Designing a minibinder against a PadR family regulator

The target is a PadR family transcriptional regulator from Actinomycetes.

Target sequence: MQEPTFLILTALAAEPAHGYGVIRAVETLSNGDVVLRPGTLYGALDRLAEQGLVEVDREEAIDGRLRRYYRLTDSGAAALAAQVARLRRNADAAEARLRRPAGGPALGPAQPGMA

Starting binder, the first reference: MSPKAREFFAKVHEFEDSTSIDRKRELLDEMKRMAAEDPGALAAGPGYFEIIIGTLEEVLAKLQ

The predicted pose of the binder on its target:
Amino acid sequence: MQEPTFLILTALAAEPAHGYGVIRAVETLSNGDVVLRPGTLYGALDRLAEQGLVEVDREEAIDGRLRRYYRLTDSGAAALAAQVARLRRNADAAEARLRRPAGGPALGPAQPGMA
Amino acid sequence: MSPKAREFFAKVHEFEDSTSIDRKRELLDEMKRMAAEDPGALAAGPGYFEIIIGTLEEVLAKLQ
Repeated sequence: MQEPTFLILTALAAEPAHGYGVIRAVETLSNGDVVLRPGTLYGALDRLAEQGLVEVDREEAIDGRLRRYYRLTDSGAAALAAQVARLRRNADAAEARLRRPAGGPALGPAQPGMA
Repeated sequence: MSPKAREFFAKVHEFEDSTSIDRKRELLDEMKRMAAEDPGALAAGPGYFEIIIGTLEEVLAKLQ
């Protein structure tokens, strides 16, 4: 799962949102590192909807503008939770390697149970 | 993707790439005309291009 896709699903996990609302939530969640272009957003939403991970929550007209609100499906929530678990495993592995950069494995093979 | 949908998204990309507020407004007016001419021929059903246009309008409003 790519980072922009992860952030879109994370934004929708809090509450249903329309397109601009998702752009703003993703920017906030990423501390400004990810600012979605609208074309990228709607391409991603279409793919996520086709995969059954998001769906239309409602549509409304506000000030003559049509807004479509998207929500996370149960399958989308499960996919998001699975990605969270993967990110935690990878972060733990990276953190462990940063604590033992040069000398880490020398004791493991000669000392059973070190794993 | 239909030829009209390809043209619409080409205008979305030009809007995103432009640094001119006046050019962004011109592109929005063109996209609105396209959506009005053939509302049923577009991907994702009726109103899809109008939904995208609405998001571009909110983006433009934030720039001003």

All structures and effects of sequence changes described here come from computer prediction, not measurement.

Q: What does Glu16→Tyr do in the binder's first helix?

A: It is expected to hurt greatly. Glu16 lies against target Arg37 and Pro38, forming a salt bridge with the arginine and a hydrogen bond to the backbone of Gly39. Tyrosine keeps only the Pro38 contact, and binder Thr55 loses its hydrogen bond to target Tyr42. A neutral ring seems a poor substitute for a carboxylate here.

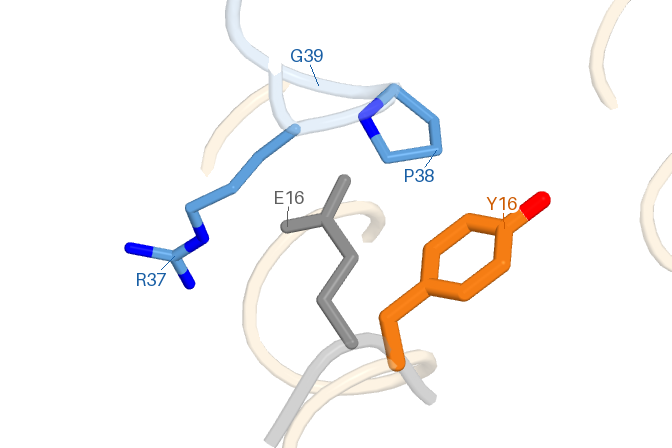
Glu16→Tyr beside target Arg37, Pro38 and Gly39, with the old side chain gray, the new one orange and target residues blue. The close-ups each come from a single predicted structure, whose polar contacts are dashed; a bond that most other predictions lack is treated as absent in the text.

Q: How about Glu16→Arg, with Tyr48→Arg and Val59→Tyr in the third helix?

A: This mutant is expected to be a much weaker binder. In the reference, Tyr48 hydrogen-bonds to target Asp46 and Val59 rests on target Tyr20, but the mutant cannot be placed reliably. Repulsion between Arg16 and target Arg37 is plausible, although any of the replacements could contribute.

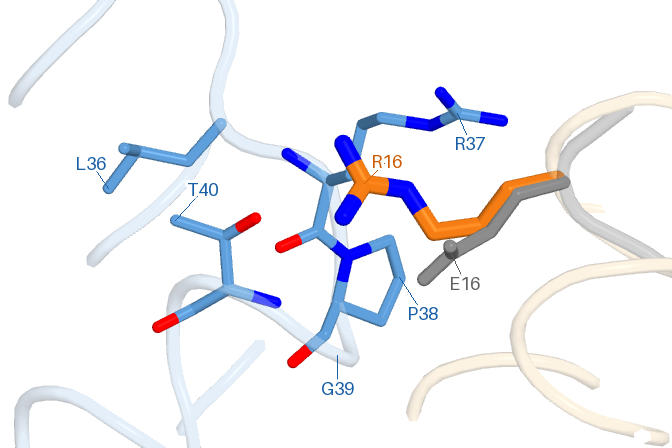
Glu16→Arg, overlaid on the reference pose, near target Arg37, Pro38 and Gly39.

Q: What if Asp17→Glu, in the first helix, accompanies Tyr48→Glu?

A: The pair is expected to hurt. Glu17 preserves the salt bridge to target Arg37, but binder Glu16 loses its own. Glu48 gives up tyrosine's contacts with target Asp46 and only grazes target Arg68. A negative charge near that aspartate may be unfavorable.

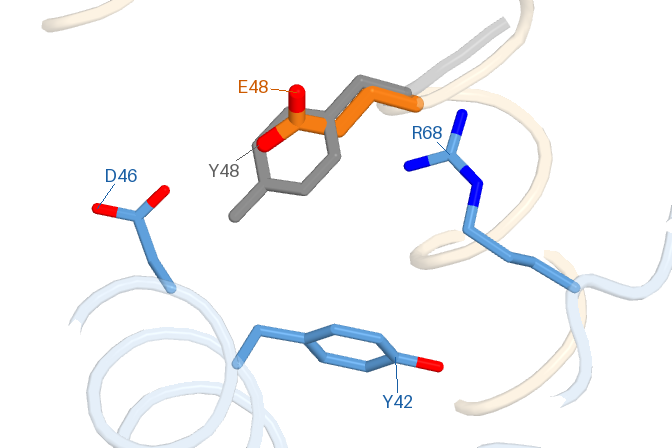
Tyr48→Glu with target Tyr42, Asp46 and Arg68.

Q: How does the binder fare with Val12→Gln in the first helix and Glu58→Leu and Lys62→Leu in the third?

A: Much weaker binding is expected, and no dependable pose emerges. Val12 only brushes target Gly39, and Lys62 sits near the like charge of target Arg24. Glu58, however, hydrogen-bonds to target His18 and pairs with target Arg67. Leucine can do neither, which may outweigh any relief from repulsion.

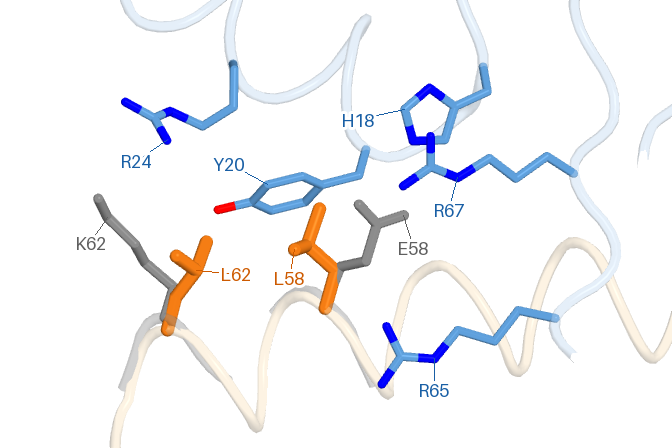
Glu58→Leu and Lys62→Leu, overlaid on the reference pose, near target His18, Tyr20, Arg24 and Arg67.

Q: What follows from His13→Asp in the first helix and Ile51→Trp in the third?

A: Together they are expected to hurt badly. His13 has little contact with the target, whereas Ile51 nestles against its Tyr42, Leu66 and Arg68. Tryptophan may be too bulky for that spot, though the mutant's placement is uncertain and Asp13 could share the blame.

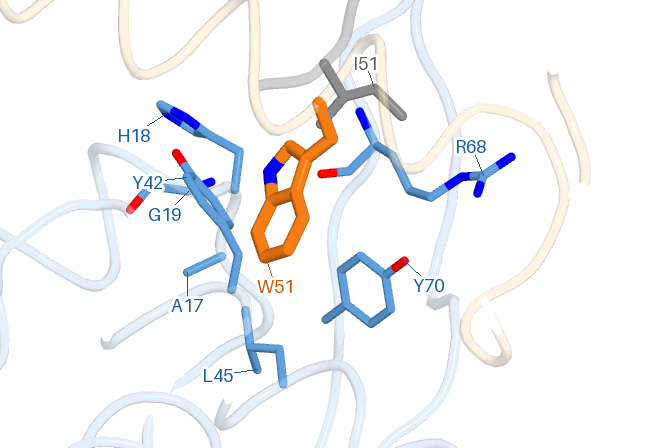
Ile51→Trp among target residues including Tyr42, Leu45, Arg68 and Tyr70.

Q: What about Ile52→Leu, in the third helix?

A: The mutant is expected to be a far weaker binder. Isoleucine leans on target Tyr42, and leucine touches both Tyr42 and Pro38. The side chains differ only in branching, and the contacts do not explain the loss.

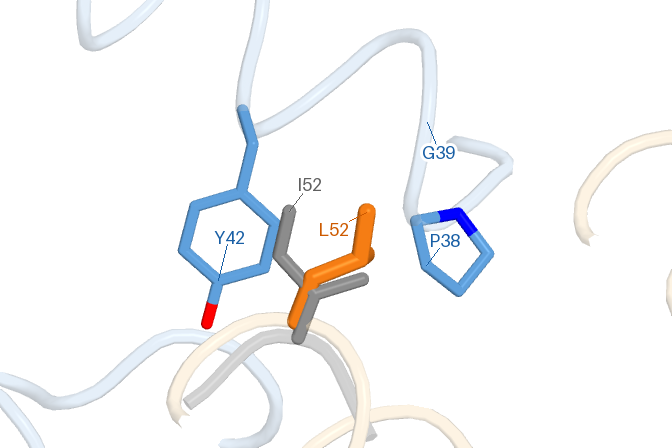
Ile52→Leu beside target Pro38, Gly39 and Tyr42.

Q: What happens with Pro46→Leu and Glu50→Ile, early in the third helix?

A: These replacements are expected to hurt. Pro46 skims target Arg68, while Leu46 has no lasting contact. Position 50 stays at the fringe of target Leu66 either way. Such marginal contacts offer no clear cause.

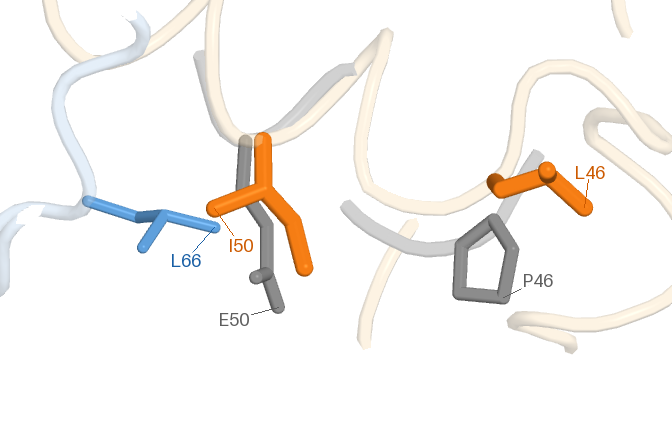
Pro46→Leu and Glu50→Ile with target Leu66.

Q: What is the effect of Asp17→Tyr?

A: It is expected to hurt a great deal. Tyrosine lies against target Arg37 and hydrogen-bonds to it, but the salt bridges from binder Asp17 and Glu16 both disappear. This suggests that the arginine favors a negatively charged partner over a merely polar one.

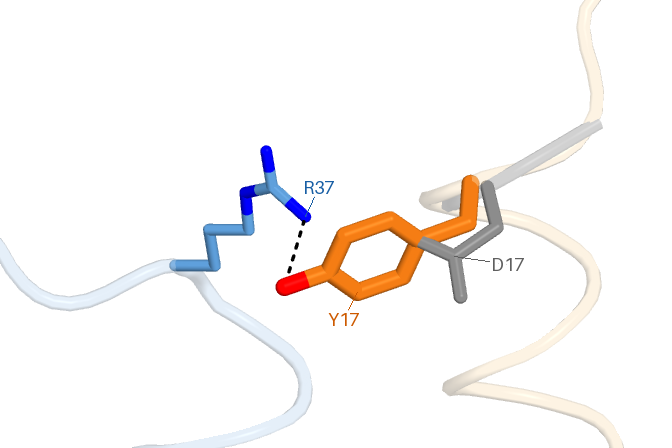
Asp17→Tyr beside target Arg37, with the old binder overlaid on the new pose.

Q: And Asp17→Arg combined with Thr55→Leu in the third helix?

A: Binding is expected to be far weaker, with no trustworthy pose. Arg17 puts a positive charge where aspartate paired with target Arg37, a likely source of repulsion. Thr55 sits against target Tyr20, Pro38 and Tyr42, and leucine may fit differently there, but the effects cannot be separated.

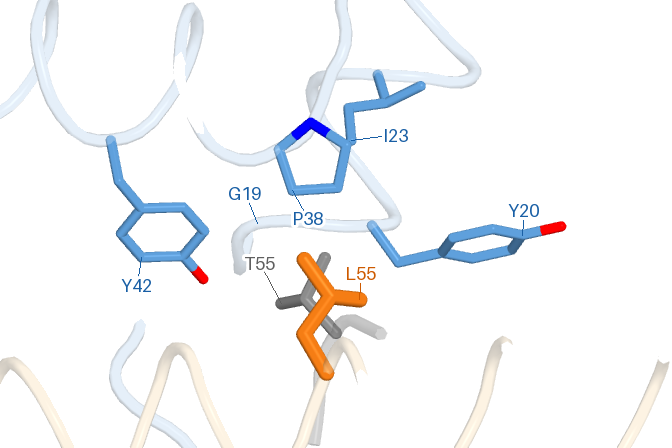
Thr55→Leu near target Tyr20, Ile23, Pro38 and Tyr42.

Q: How do Glu16→Ile and Val59→Tyr work out?

A: They are expected to hurt severely, and the binder's position becomes uncertain. Isoleucine's side chain cannot reproduce glutamate's bonds to target Arg37 and Gly39, which fits the earlier results at position 16. The larger residue beside target Tyr20 may also matter.

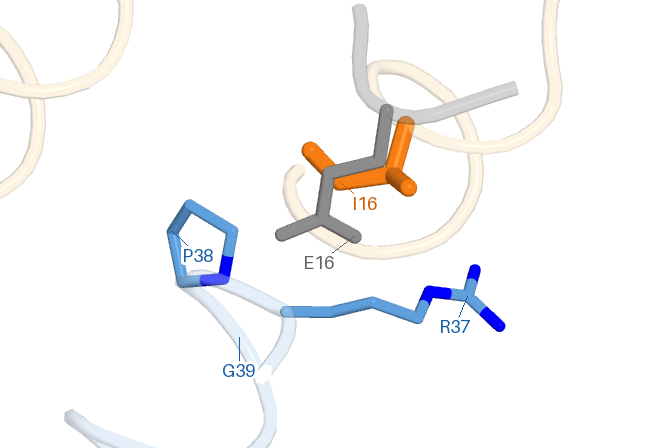
Glu16→Ile with target Arg37, Pro38 and Gly39.

Q: What does Tyr48→Gln do?

A: It is expected to help, and this mutant becomes the reference. Position 48 trades its contacts with target Asp46 for hydrogen bonds to target Arg68 and Tyr70. Binder Phe9 and Lys62 also gain contacts, with target Gly39 and Tyr20 respectively. A neutral amide can both donate and accept hydrogen bonds, which may suit this patch of mixed charge better than a large ring or a charged side chain.

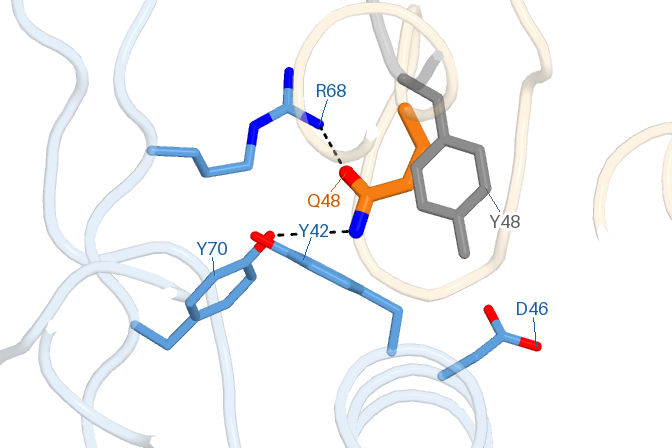
Tyr48→Gln among target Tyr42, Asp46, Arg68 and Tyr70.

Q: With Gln48 in place, what comes of Ala44→His, in the loop before the third helix, plus Ile52→Tyr?

A: A much weaker binder is expected. The backbone of Ala44 hydrogen-bonds to target Asp46, but His44 makes no stable contact, and binder Ala43 loses its backbone bond to Asp46 too. Tyr52 still meets target Tyr42, while binder Phe9 no longer does. Added bulk at either position may disturb the fit.

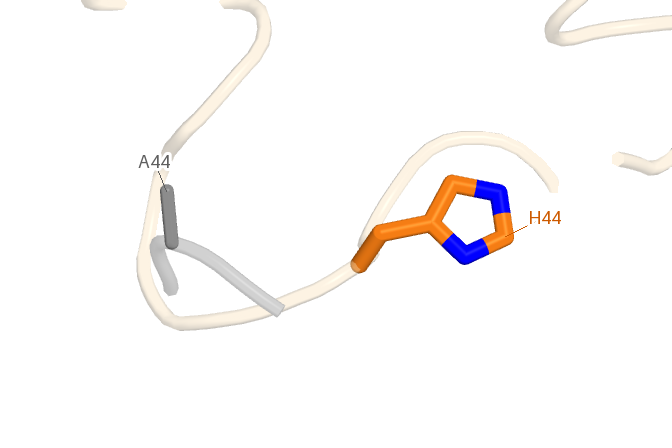
Ala44→His, with the old binder overlaid on the new pose and no target residue near enough to draw.

Q: What if Glu16→Tyr is paired with Ala44→Trp?

A: This is expected to hurt greatly, leaving no reliable pose. Tyr16 removes the side chain that bonds to target Gly39 and was already damaging alone, so tryptophan's effect on the loop's bond to target Asp46 remains unclear.

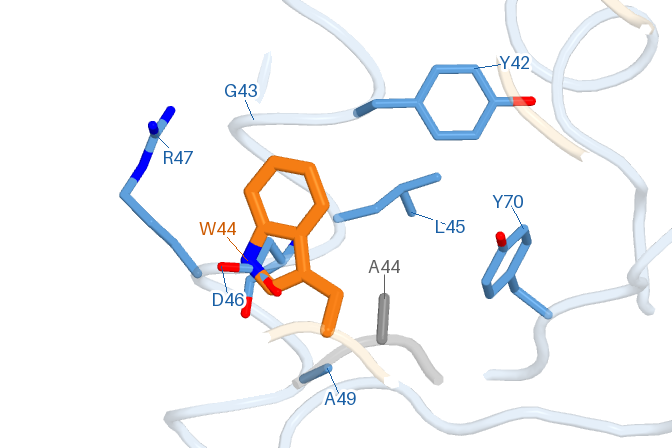
Ala44→Trp, overlaid on the reference pose, near target Tyr42, Asp46, Ala49 and Tyr70.

Q: How about Ala44→Gly with Thr55→Ile?

A: The mutant is expected to be a stronger binder and takes over as the reference. The backbone at position 44 now bonds to target Arg68 instead of Asp46, perhaps because glycine allows more loop conformations. Ile55 stays against target Pro38 and Tyr42, without threonine's hydrogen bond or its contact with target Tyr20. Binder Met1 settles onto target Gly43, Asp46 and Arg47, while binder Glu16 and Leu56 leave Pro38. Neither replacement can be credited alone.

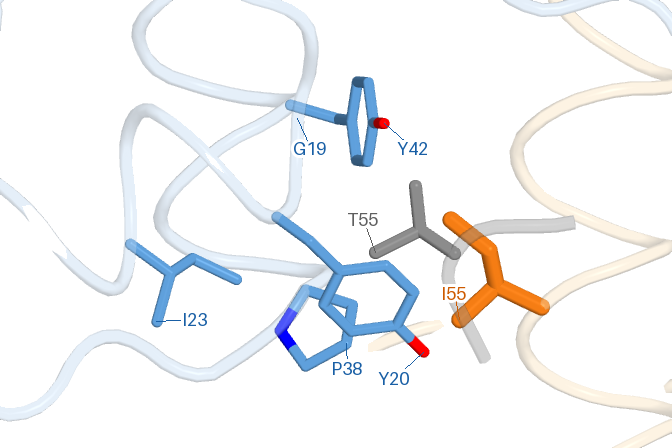
Thr55→Ile near target Tyr20, Ile23, Pro38 and Tyr42.

Q: What results from Asp22→Glu and Met31→Leu in the second helix, along with the reversal Ile55→Thr?

A: The combination is expected to help, and all three replacements pass into the reference. Positions 22 and 31 have no persistent target contact before or after. Thr55 keeps target Pro38 but loses isoleucine's contact with Tyr42. Elsewhere, binder His13, Leu42 and Gln48 gain packing against target Thr40, Asp46 and Tyr70 respectively, as some other contacts lapse. The binder may sit a little differently, but no single cause stands out.

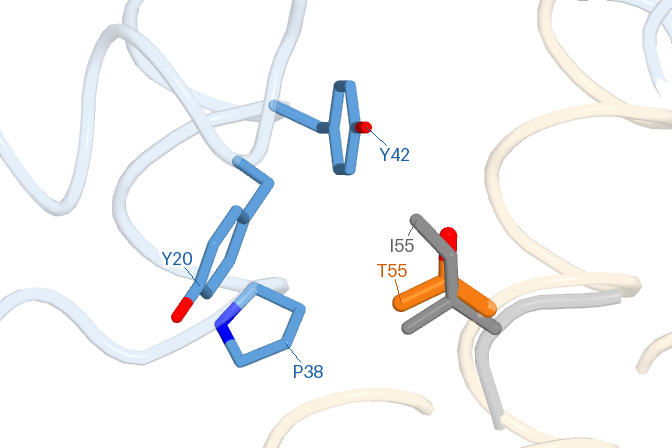
Ile55→Thr beside target Tyr20, Pro38 and Tyr42.

Q: What do Ala5→Ser and Glu16→Arg do in the first helix?

A: They are expected to weaken binding sharply, and the mutant has no well-defined placement. Ala5 hardly reaches target Asp46, whereas Glu16 bonds to target Arg37 and Gly39. The charge reversal is therefore the likelier cause, though it is not tested alone.

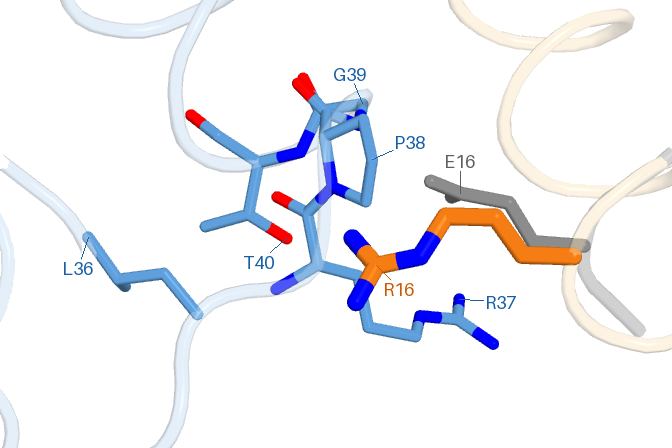
Glu16→Arg, overlaid on the reference pose, near target Arg37, Pro38, Gly39 and Thr40.

The best design overall carries Asp22→Glu, Met31→Leu, Ala44→Gly and Tyr48→Gln. It is expected to be a much stronger binder than the start, and its interface is predicted with confidence.

Final sequence: MSPKAREFFAKVHEFEDSTSIERKRELLDELKRMAAEDPGALAGGPGQFEIIIGTLEEVLAKLQ

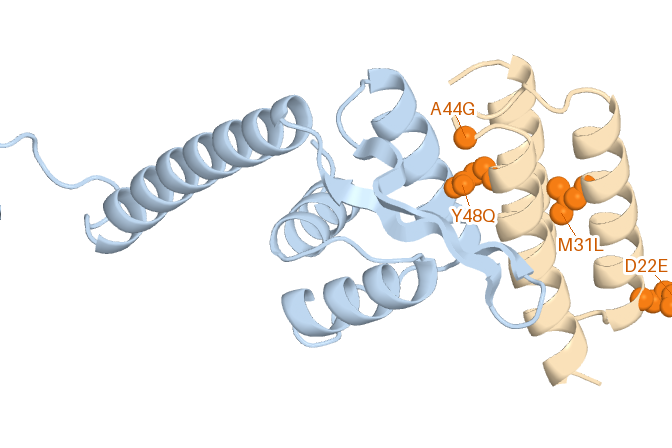
The final complex, with the target pale blue, the binder pale orange and side chains that differ from the start as orange spheres.

For this target, the predictions favor acidic side chains at binder positions 16 and 17, facing target Arg37, with Glu16 also reaching the backbone of target Gly39. At position 48 they favor neutral, polar glutamine, bonded to target Arg68 and Tyr70, the only replacement expected to help when made alone.

They also favor hydrophobic packing around target Tyr42, supplied by binder Phe9, Ile51 and Ile52, and a small residue at position 44, in a loop whose backbone bonds to target Asp46 and Arg68. Position 55, beside target Pro38, accommodates threonine or isoleucine, both branched near the backbone. Binder Glu57 and Glu58 pair with target Arg65 in the final model.

The predictions argue against removing the negative charge at position 16 or 17, and against even the conservative Ile52→Leu. Bulky rings at 44, 51 or 59, a charge at 48 and loss of the acid at 58 also look unfavorable, though that evidence comes only from mutants with several replacements.